The target is a steroid delta-isomerase from Actinomycetota, a member of an enzyme family that shifts a double bond within steroid molecules. The sequence used here may be one domain of the protein.

Target sequence: MVASNEDIRTTVQRYLDLVAGGTAAEIVALYAPDAKLEDPVGSDVLVGHDAIRAFYESFEALKKKTNLVTLRTCAGHAAFHFEIVTEAGDMKYRMAPLEVMTFGDDGLITSMRAFWSDQDLVVEA

The binder is a nanobody, a single antibody domain that reaches its target mainly through three loops, CDR1, CDR2 and CDR3.

Starting binder sequence: EVQLVESGGGLVQAGGSLRLSCVASGITATGLNVAWYRQPPGNERDWVATILHRITTEADSVKGRFTVSRDNAKNTLYLQMNSLEPEDTATYYCWDLNNKIWGQGTLVTVSS

Computed backbone of the complex, before any changes:
Amino acid sequence: MVASNEDIRTTVQRYLDLVAGGTAAEIVALYAPDAKLEDPVGSDVLVGHDAIRAFYESFEALKKKTNLVTLRTCAGHAAFHFEIVTEAGDMKYRMAPLEVMTFGDDGLITSMRAFWSDQDLVVEA
Amino acid sequence: EVQLVESGGGLVQAGGSLRLSCVASGITATGLNVAWYRQPPGNERDWVATILHRITTEADSVKGRFTVSRDNAKNTLYLQMNSLEPEDTATYYCWDLNNKIWGQGTLVTVSS
């Protein structure tokens, strides 16, 4: 039994809300214990809660805003485009990644792959 | 108490290189996001470079010459400065983006 499209949509929105204002522990709770994270695609694949938690801890304290632009769900998958703005010092760092997630029957994220490169980063004063 | 201490400044001839260090105490460098700023004599602080998460970015004036990096084992952030020019003369500061703390600064003087 695959997770429903409605449940996946709810989880993606919650994920983005937590990336913006939540803790790394809260974000990791959305992931399956053996989940894989590749952010961006082409970097080392992070496996399991410890590695995934460390990834999100690295920017947890920074002020961030997220905005979901487009989301598609089907067959236990989500593909979405969102904007994230990180405010740090007197600079803003804007990125608009594409991400693909897969979900287990329990509704937990089993994999996340993010598509972006350094060319996609916009630095503003 | 969280503190950042810069070091590695000094006098260098144009075309030379220096590596500045920013040592953090009271926190770990793991997950530490840092911007480097510089203040030329009699001028305002200007942004130089940032290491944010996995990404580094540099101001156009130093792009290709300066590189930021992190050594978690030494709890230290670095600014590697190559192909130095007299216009790079300034006091260099590290800024902890997470805790919003400045270091004390280290002076770099580039002579012709």

Residues are numbered sequentially along each chain as shown, not by an antibody scheme. The site on the target is largely greasy and aromatic. Phe55 and Phe59 lie on a helix, Thr86, Ala88, Met91, Tyr93, Met95 and Val123 on strands, and Trp116 and Leu121 in loops. Polar groups, such as Ser58 and Asp90, sit among them.

In the starting pose, CDR2 covers much of this surface. The binder's Thr50 hydrogen-bonds to Tyr93 and packs against it, Leu52 lies on Thr86 and Tyr93, and His53 meets Phe55 and Phe59 while hydrogen-bonding to Ser58. Ile55 rests on Met95, Trp116 and Leu121, and Thr57 on Leu121 and Val123. From CDR1, the side chain of Asn33 hydrogen-bonds to the backbone of Ser58. From CDR3, Trp95 packs on Gly89 and Leu97 on Ala88. The framework adds Trp47, against Met91 and Val123, and Tyr37, hydrogen-bonded to Asp90.

Structures and binding changes alike are computed by a model that judges predicted interfaces; nothing here is measured, and whether any design really binds is unknown. Each candidate is compared with the parent, the best design so far.

## Candidate 1: Asn98 to Asp

Carrying Asn98 to Asp, the binder is, in relation to the parent, predicted to be unchanged in binding. The starting design remains the parent. Residue 98 is in CDR3, where the original asparagine only grazes the target's Ala61 and Leu62, and the aspartate does the same. The edit adds a negative charge at nearly constant size, and with so little contact that charge probably has little to act on.

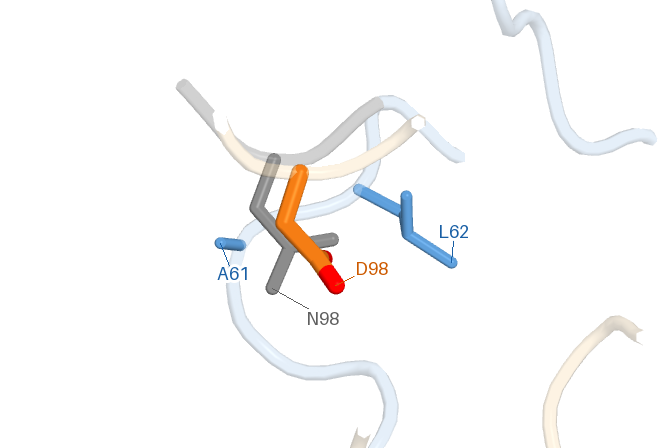
Close-up of Asn98 to Asp, with the old side chain in gray, the new one in orange and the target's Ala61 and Leu62 in blue. Throughout, dashed lines are the polar contacts of just the one model drawn; the text counts only contacts that most of the models share.

## Candidate 2: Leu52 to Asp with Leu97 to Ile

Introducing Leu52 to Asp and Leu97 to Ile into the binder lowers its predicted affinity for the target by a large margin. The parent stays as it was. There, Leu52 in CDR2 packs on Thr86 and Tyr93, and Leu97 in CDR3 on Ala88. With both edits the model finds no placement it trusts, so no new contacts can be read. A likely contributor is the aspartate, whose charge suits a greasy packing position poorly, but the pair is not separated.

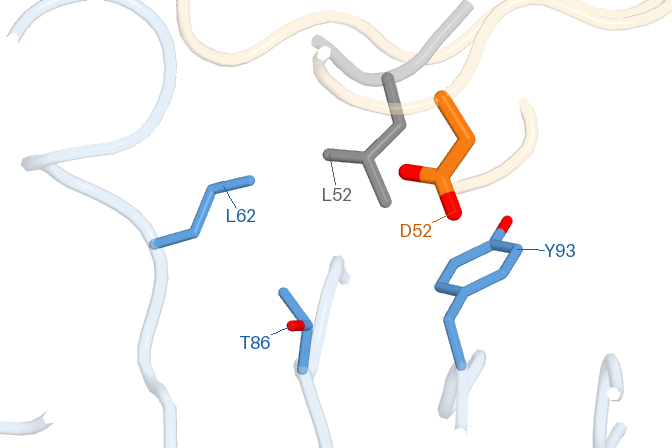
Close-up of Leu52 to Asp beside the target's Leu62, Thr86 and Tyr93.

## Candidate 3: Thr50 to Pro

Seemingly, the Thr50 to Pro variant's predicted affinity for the target, compared with that of the parent, is much lower. The edit is not kept. In the parent, Thr50 of CDR2 both hydrogen-bonds to the target's Tyr93 and packs against it. The variant yields no reliable pose. Proline has no hydroxyl group with which to replace threonine's polar contact, which may be part of the reason.

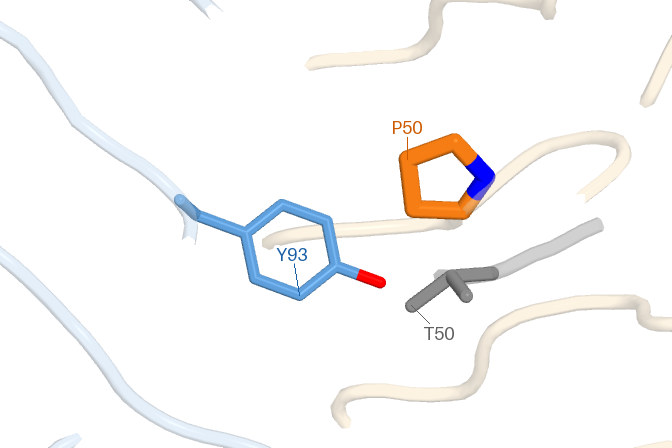
Close-up of Thr50 to Pro beside the target's Tyr93.

## Candidate 4: Thr56 to Lys with Asn98 to Ser

Under Thr56 to Lys and Asn98 to Ser, the interface with the target is predicted to become stronger, and this candidate becomes the new parent. Thr56, in CDR2, has no steady contact beforehand; as lysine, its backbone hydrogen-bonds to the target's Asp118. In CDR3, Ser98 still grazes Leu62 but no longer Ala61. Lysine's positive charge may also suit the neighborhood of an acidic residue. The two edits arrive together, so the gain cannot be assigned to either.

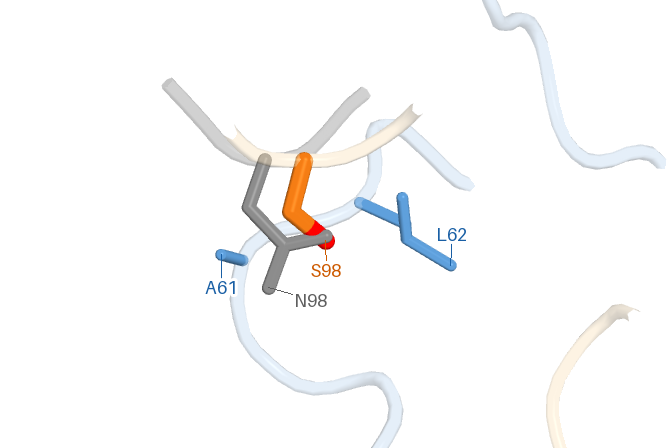
Close-up of Asn98 to Ser beside the target's Ala61 and Leu62.

## Candidate 5: Thr30 to Ile with His53 to Met

In the variant with Thr30 to Ile and His53 to Met, the binder's predicted hold on the target is about unchanged, and the parent stays in place. Thr30, in CDR1, loses a marginal touch on Ser58. In CDR2, Met53 keeps the packing on Phe55 and Phe59 but gives up histidine's hydrogen bond to Ser58. Elsewhere, Leu52 no longer packs on Thr86 and the backbone bond from Lys56 to Asp118 disappears, while Ile55 gains packing on Asp118. Methionine is greasy enough to suit the phenylalanines, which may help offset the losses.

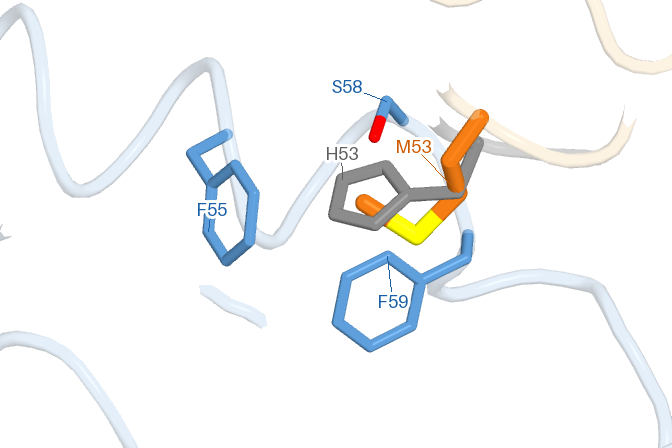
Close-up of His53 to Met beside the target's Phe55, Ser58 and Phe59.

## Candidate 6: Leu52 to Phe

Carrying Leu52 to Phe, the binder is, in relation to the parent, predicted to be impaired in binding. The parent keeps its leucine. Phe52 retains the packing on Thr86 and Tyr93 and adds Phe59, yet its surroundings change. Trp47 loses Val123, Thr50 loses its hydrogen bond to Tyr93, and His53 loses its bond to Ser58. In return, His53 packs on Trp116 and the side chain of Ser98 hydrogen-bonds to the backbone of Ser58. The larger ring probably fits only by disturbing its neighbors.

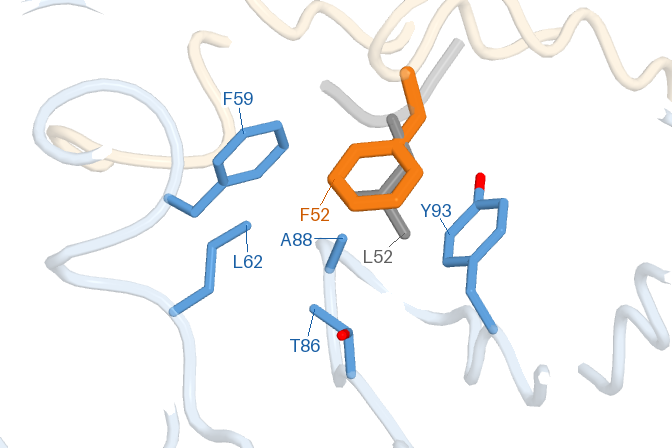
Close-up of Leu52 to Phe among the target's Phe59, Leu62, Thr86, Ala88 and Tyr93.

## Candidate 7: Thr57 to Asn with Ser98 to Ala

Introducing Thr57 to Asn and Ser98 to Ala into the binder lowers its predicted affinity for the target. Neither edit is carried forward. Thr57, in CDR2, packs on Leu121 and Val123 in the parent; Asn57 merely brushes them and Tyr93. Ala98 gains packing on Ala61. Meanwhile, Trp47 loses Val123, Ile55 loses Met95, and the backbone bond from Lys56 to Asp118 is gone. Asparagine is more polar than threonine and probably suits this greasy patch less well, though the pairing leaves its share of the loss open.

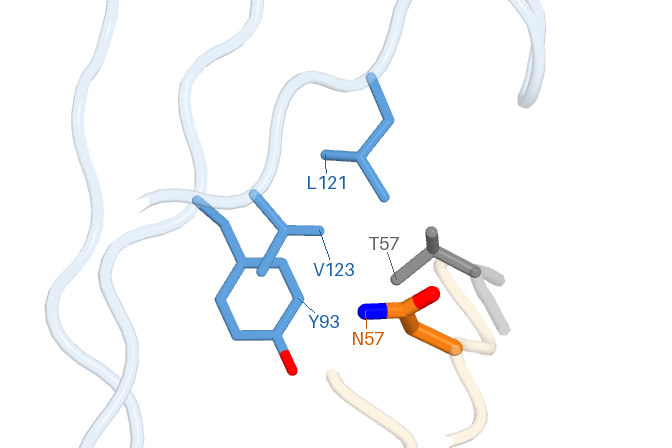
Close-up of Thr57 to Asn beside the target's Tyr93, Leu121 and Val123.

## Candidate 8: Arg54 to His

Seemingly, the Arg54 to His variant's predicted affinity for the target, compared with that of the parent, is lower. Arginine stays in the parent. There, Arg54 of CDR2 packs on Phe55 and Trp116. His54 keeps both and also packs on Asp39, hydrogen-bonding to that residue's side chain and backbone. The one listed loss is distant in sequence: Trp95, in CDR3, no longer packs on Gly89. The local contacts look richer, so they do not explain the weaker prediction.

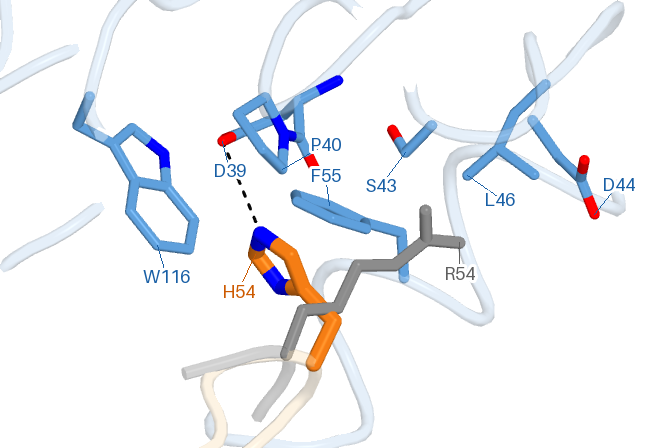
Close-up of Arg54 to His among the target's Asp39, Pro40, Ser43, Asp44, Leu46, Phe55 and Trp116.

## Candidate 9: Thr57 to Trp with Ser98 to Met

Under Thr57 to Trp and Ser98 to Met, the interface with the target is predicted to become far weaker, and the parent is retained. In it, Thr57 packs on Leu121 and Val123, while Ser98 only skims Leu62. The model cannot place the variant with confidence, so its contacts are unknown. Tryptophan is much larger than threonine and may be too bulky for this position, but Met98 changes at the same time and could contribute.

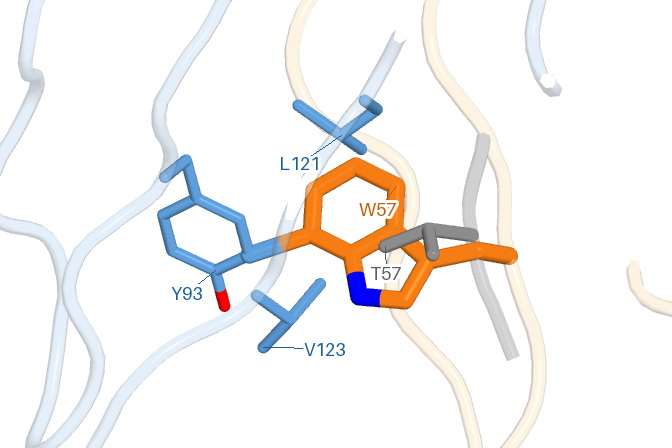
Close-up of Thr57 to Trp beside the target's Tyr93, Leu121 and Val123.

## Candidate 10: Leu97 to Met

In the Leu97 to Met variant, the binder's predicted hold on the target is stronger, and the edit enters the parent. Residue 97 is in CDR3. Leu97 packs on the target's Ala88 and Tyr93, and Met97 packs on the same residues. The listed contacts therefore do not account for the gain. Methionine's longer, more flexible side chain may settle better on this surface, but that remains an inference.

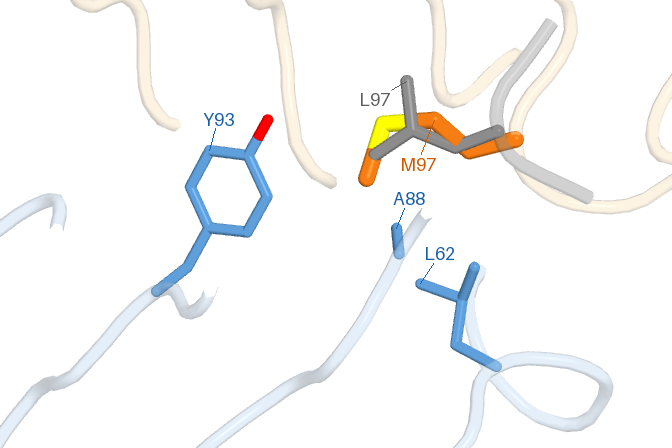
Close-up of Leu97 to Met beside the target's Leu62, Ala88 and Tyr93.

## Candidate 11: Ile55 to Ala

Carrying Ile55 to Ala, the binder is, in relation to the parent, predicted to be greatly improved in binding. It becomes the new parent. Ile55, in CDR2, packs on the target's Trp116 and Leu121, and the much smaller alanine still packs on both. No contact is listed as gained, so the size of the effect is not explained by the contacts. One possibility is that the smaller side chain relieves crowding while remaining nonpolar.

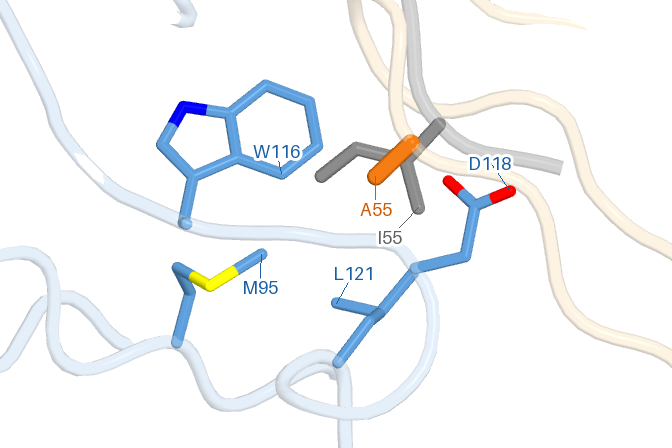
Close-up of Ile55 to Ala among the target's Met95, Trp116, Asp118 and Leu121.

## Candidate 12: Glu58 to Tyr

Introducing Glu58 to Tyr into the binder keeps its predicted affinity for the target about the same, and the parent does not change. Glu58 lies at the end of CDR2 and has no steady contact with the target. Tyr58 has none either, despite being larger, aromatic and uncharged. A side chain that does not reach the target would be expected to matter little at the interface, which fits the result.

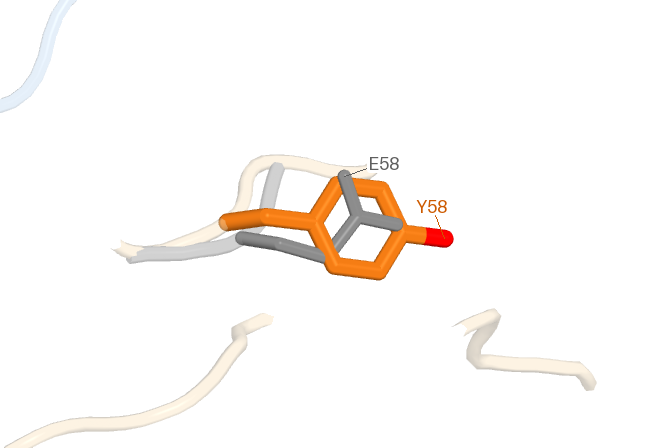
Close-up of Glu58 to Tyr, with no target residue near enough to be drawn.

## Candidate 13: Leu32 to Asp

Seemingly, the Leu32 to Asp variant's predicted affinity for the target, compared with that of the parent, is about the same. The parent keeps Leu32, a CDR1 residue without a steady target contact. Asp32 does pack on Ser58, and Arg54 gains packing on Phe55, yet neither brings a predicted benefit. Exchanging a greasy side chain for a charged one is evidently tolerated by the model here, probably because the leucine contributes little to begin with.

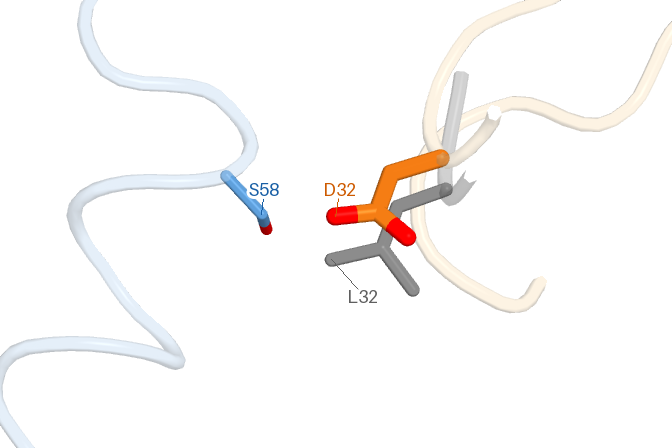
Close-up of Leu32 to Asp beside the target's Ser58.

## Candidate 14: Thr30 to Lys

Under Thr30 to Lys, the interface with the target is predicted to become neither stronger nor weaker, and the parent stands. Thr30, in CDR1, makes no steady contact, and neither does Lys30. The only listed difference is that Arg54, in CDR2, also packs on Phe55. The added positive charge finds no partner in the predicted contacts, which is consistent with its small effect.

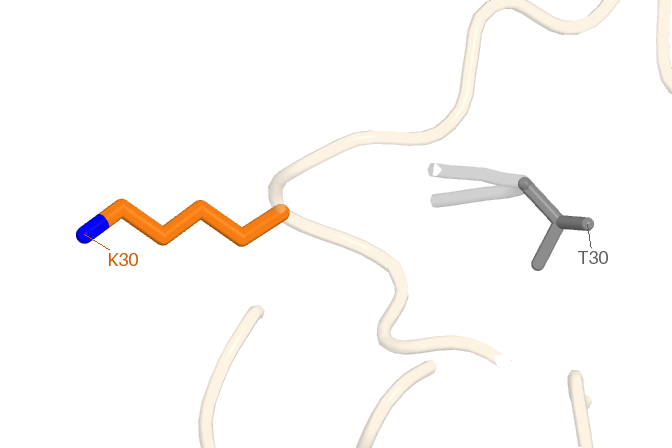
Close-up of Thr30 to Lys, with the old binder laid onto the new pose and no target residue near enough to be drawn.

## Candidate 15: Arg54 to Met

In the Arg54 to Met variant, the binder's predicted hold on the target is about unchanged, so Arg54 remains in the parent. Its side chain now hydrogen-bonds to the backbone of Asp39 and to Ser43, and packs on Trp116. Met54 loses those polar contacts but keeps Trp116 and packs on Pro40 and Ser43. Greasy packing may compensate for the lost hydrogen bonds, which suggests that arginine's charge is not essential here.

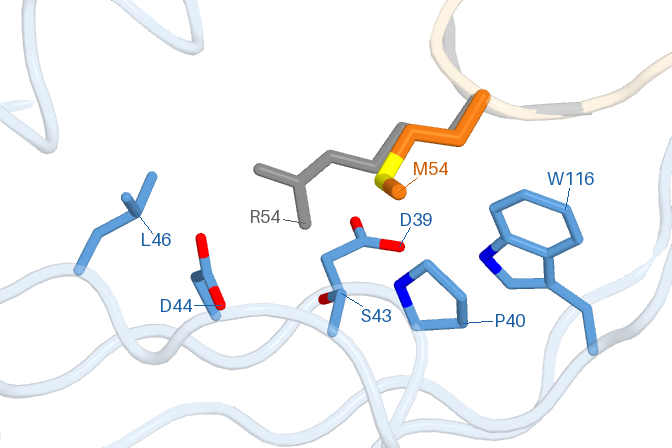
Close-up of Arg54 to Met among the target's Asp39, Pro40, Ser43, Asp44, Leu46 and Trp116.

## Candidate 16: Ser98 to Asn

Carrying Ser98 to Asn, the binder is, in relation to the parent, predicted to be about unchanged in binding, and Ser98 stays. The serine lightly touches Ser58, Ala61 and Leu62. The side chain of Asn98 instead hydrogen-bonds to the backbone of Ser58. This extra polar contact brings no clear predicted gain, perhaps because the lost touches offset it. The result also hints that serine is not vital at this position, at least in the present parent.

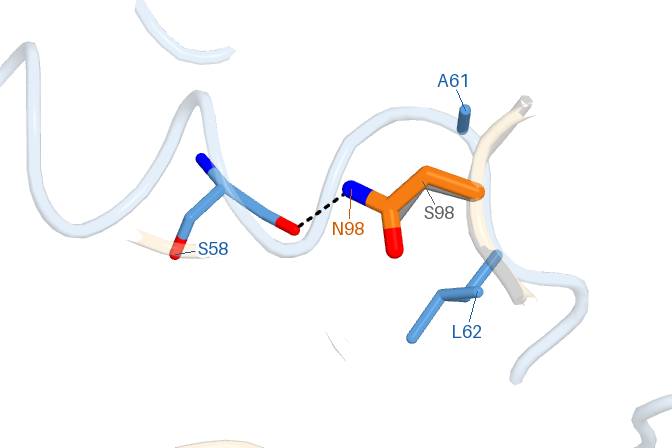
Close-up of Ser98 to Asn beside the target's Ser58, Ala61 and Leu62.

## Candidate 17: Asn33 to Tyr with Met97 to Trp

Introducing Asn33 to Tyr and Met97 to Trp into the binder lowers its predicted affinity for the target by a large margin, and the parent is kept. Tyr33, in CDR1, hydrogen-bonds to the backbone of Ser58 and Phe59 and packs on Ser58, Phe59 and Leu62. Trp97, in CDR3, holds Ala88 but exchanges Tyr93 for Gly89. His53, Arg54 and Thr57 also gain contacts, whereas Trp95 loses its packing on Ala88 and Gly89. Two bulky aromatic side chains may crowd the interface and displace Trp95, but neither edit can be judged alone.

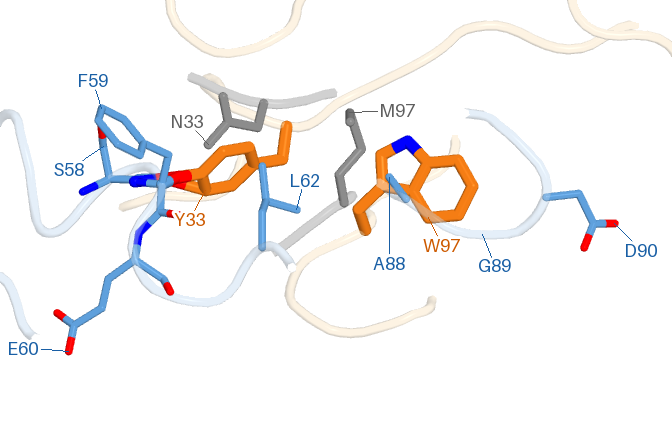
Close-up of Asn33 to Tyr and Met97 to Trp among the target's Ser58, Phe59, Glu60, Leu62, Ala88, Gly89 and Asp90.

## The resulting design

The overall best is the parent that emerges from candidate 11. It differs from the start by Ile55 to Ala, Thr56 to Lys, Leu97 to Met and Asn98 to Ser. Its predicted binding is far better than the starting design's, and the model is confident of its interface.

Final binder sequence: EVQLVESGGGLVQAGGSLRLSCVASGITATGLNVAWYRQPPGNERDWVATILHRAKTEADSVKGRFTVSRDNAKNTLYLQMNSLEPEDTATYYCWDMSNKIWGQGTLVTVSS

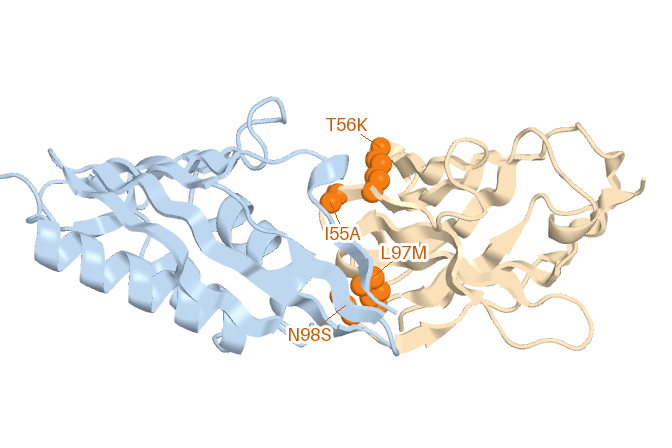
The whole final complex, with the target in pale blue, the binder in pale orange and the side chains that differ from the start as orange spheres.

## What this target wants from a binder

The predictions favor a closely fitted, mostly nonpolar CDR2 surface with a few well-placed polar groups. At position 55, a small nonpolar side chain is preferred: alanine against Trp116 and Leu121 brings the clearest gain from a single edit. Position 52 favors leucine on Thr86 and Tyr93. Phenylalanine is predicted to be worse there, and aspartate fails in a pair. Thr50, which combines packing with a hydrogen bond to Tyr93, is best left alone, and proline should be avoided.

Thr57 also appears to suit its place on Leu121 and Val123, since both asparagine and tryptophan accompany losses, although each is tested beside a change at 98. Position 53 needs packing on Phe55 and Phe59, which histidine provides and methionine seems able to provide. Position 54 accepts arginine or methionine but not, by prediction, histidine. Lys56 belongs to a favorable pair, so its own value is unproven.

In CDR3, position 97 favors methionine over leucine on Ala88 and Tyr93. Tryptophan there, paired with Tyr33, accompanies a large loss, so bulk at 97 or 33 calls for caution. Position 98 tolerates small polar changes. Positions 30, 32 and 58 offer little leverage in the edits tried. Trp47 and Trp95 supply aromatic packing throughout the best design but are never edited, so their importance is inferred from contacts alone.

The broader lesson is that more contacts do not guarantee a better prediction. For this site, the model favors side chains that fit without disturbing their neighbors.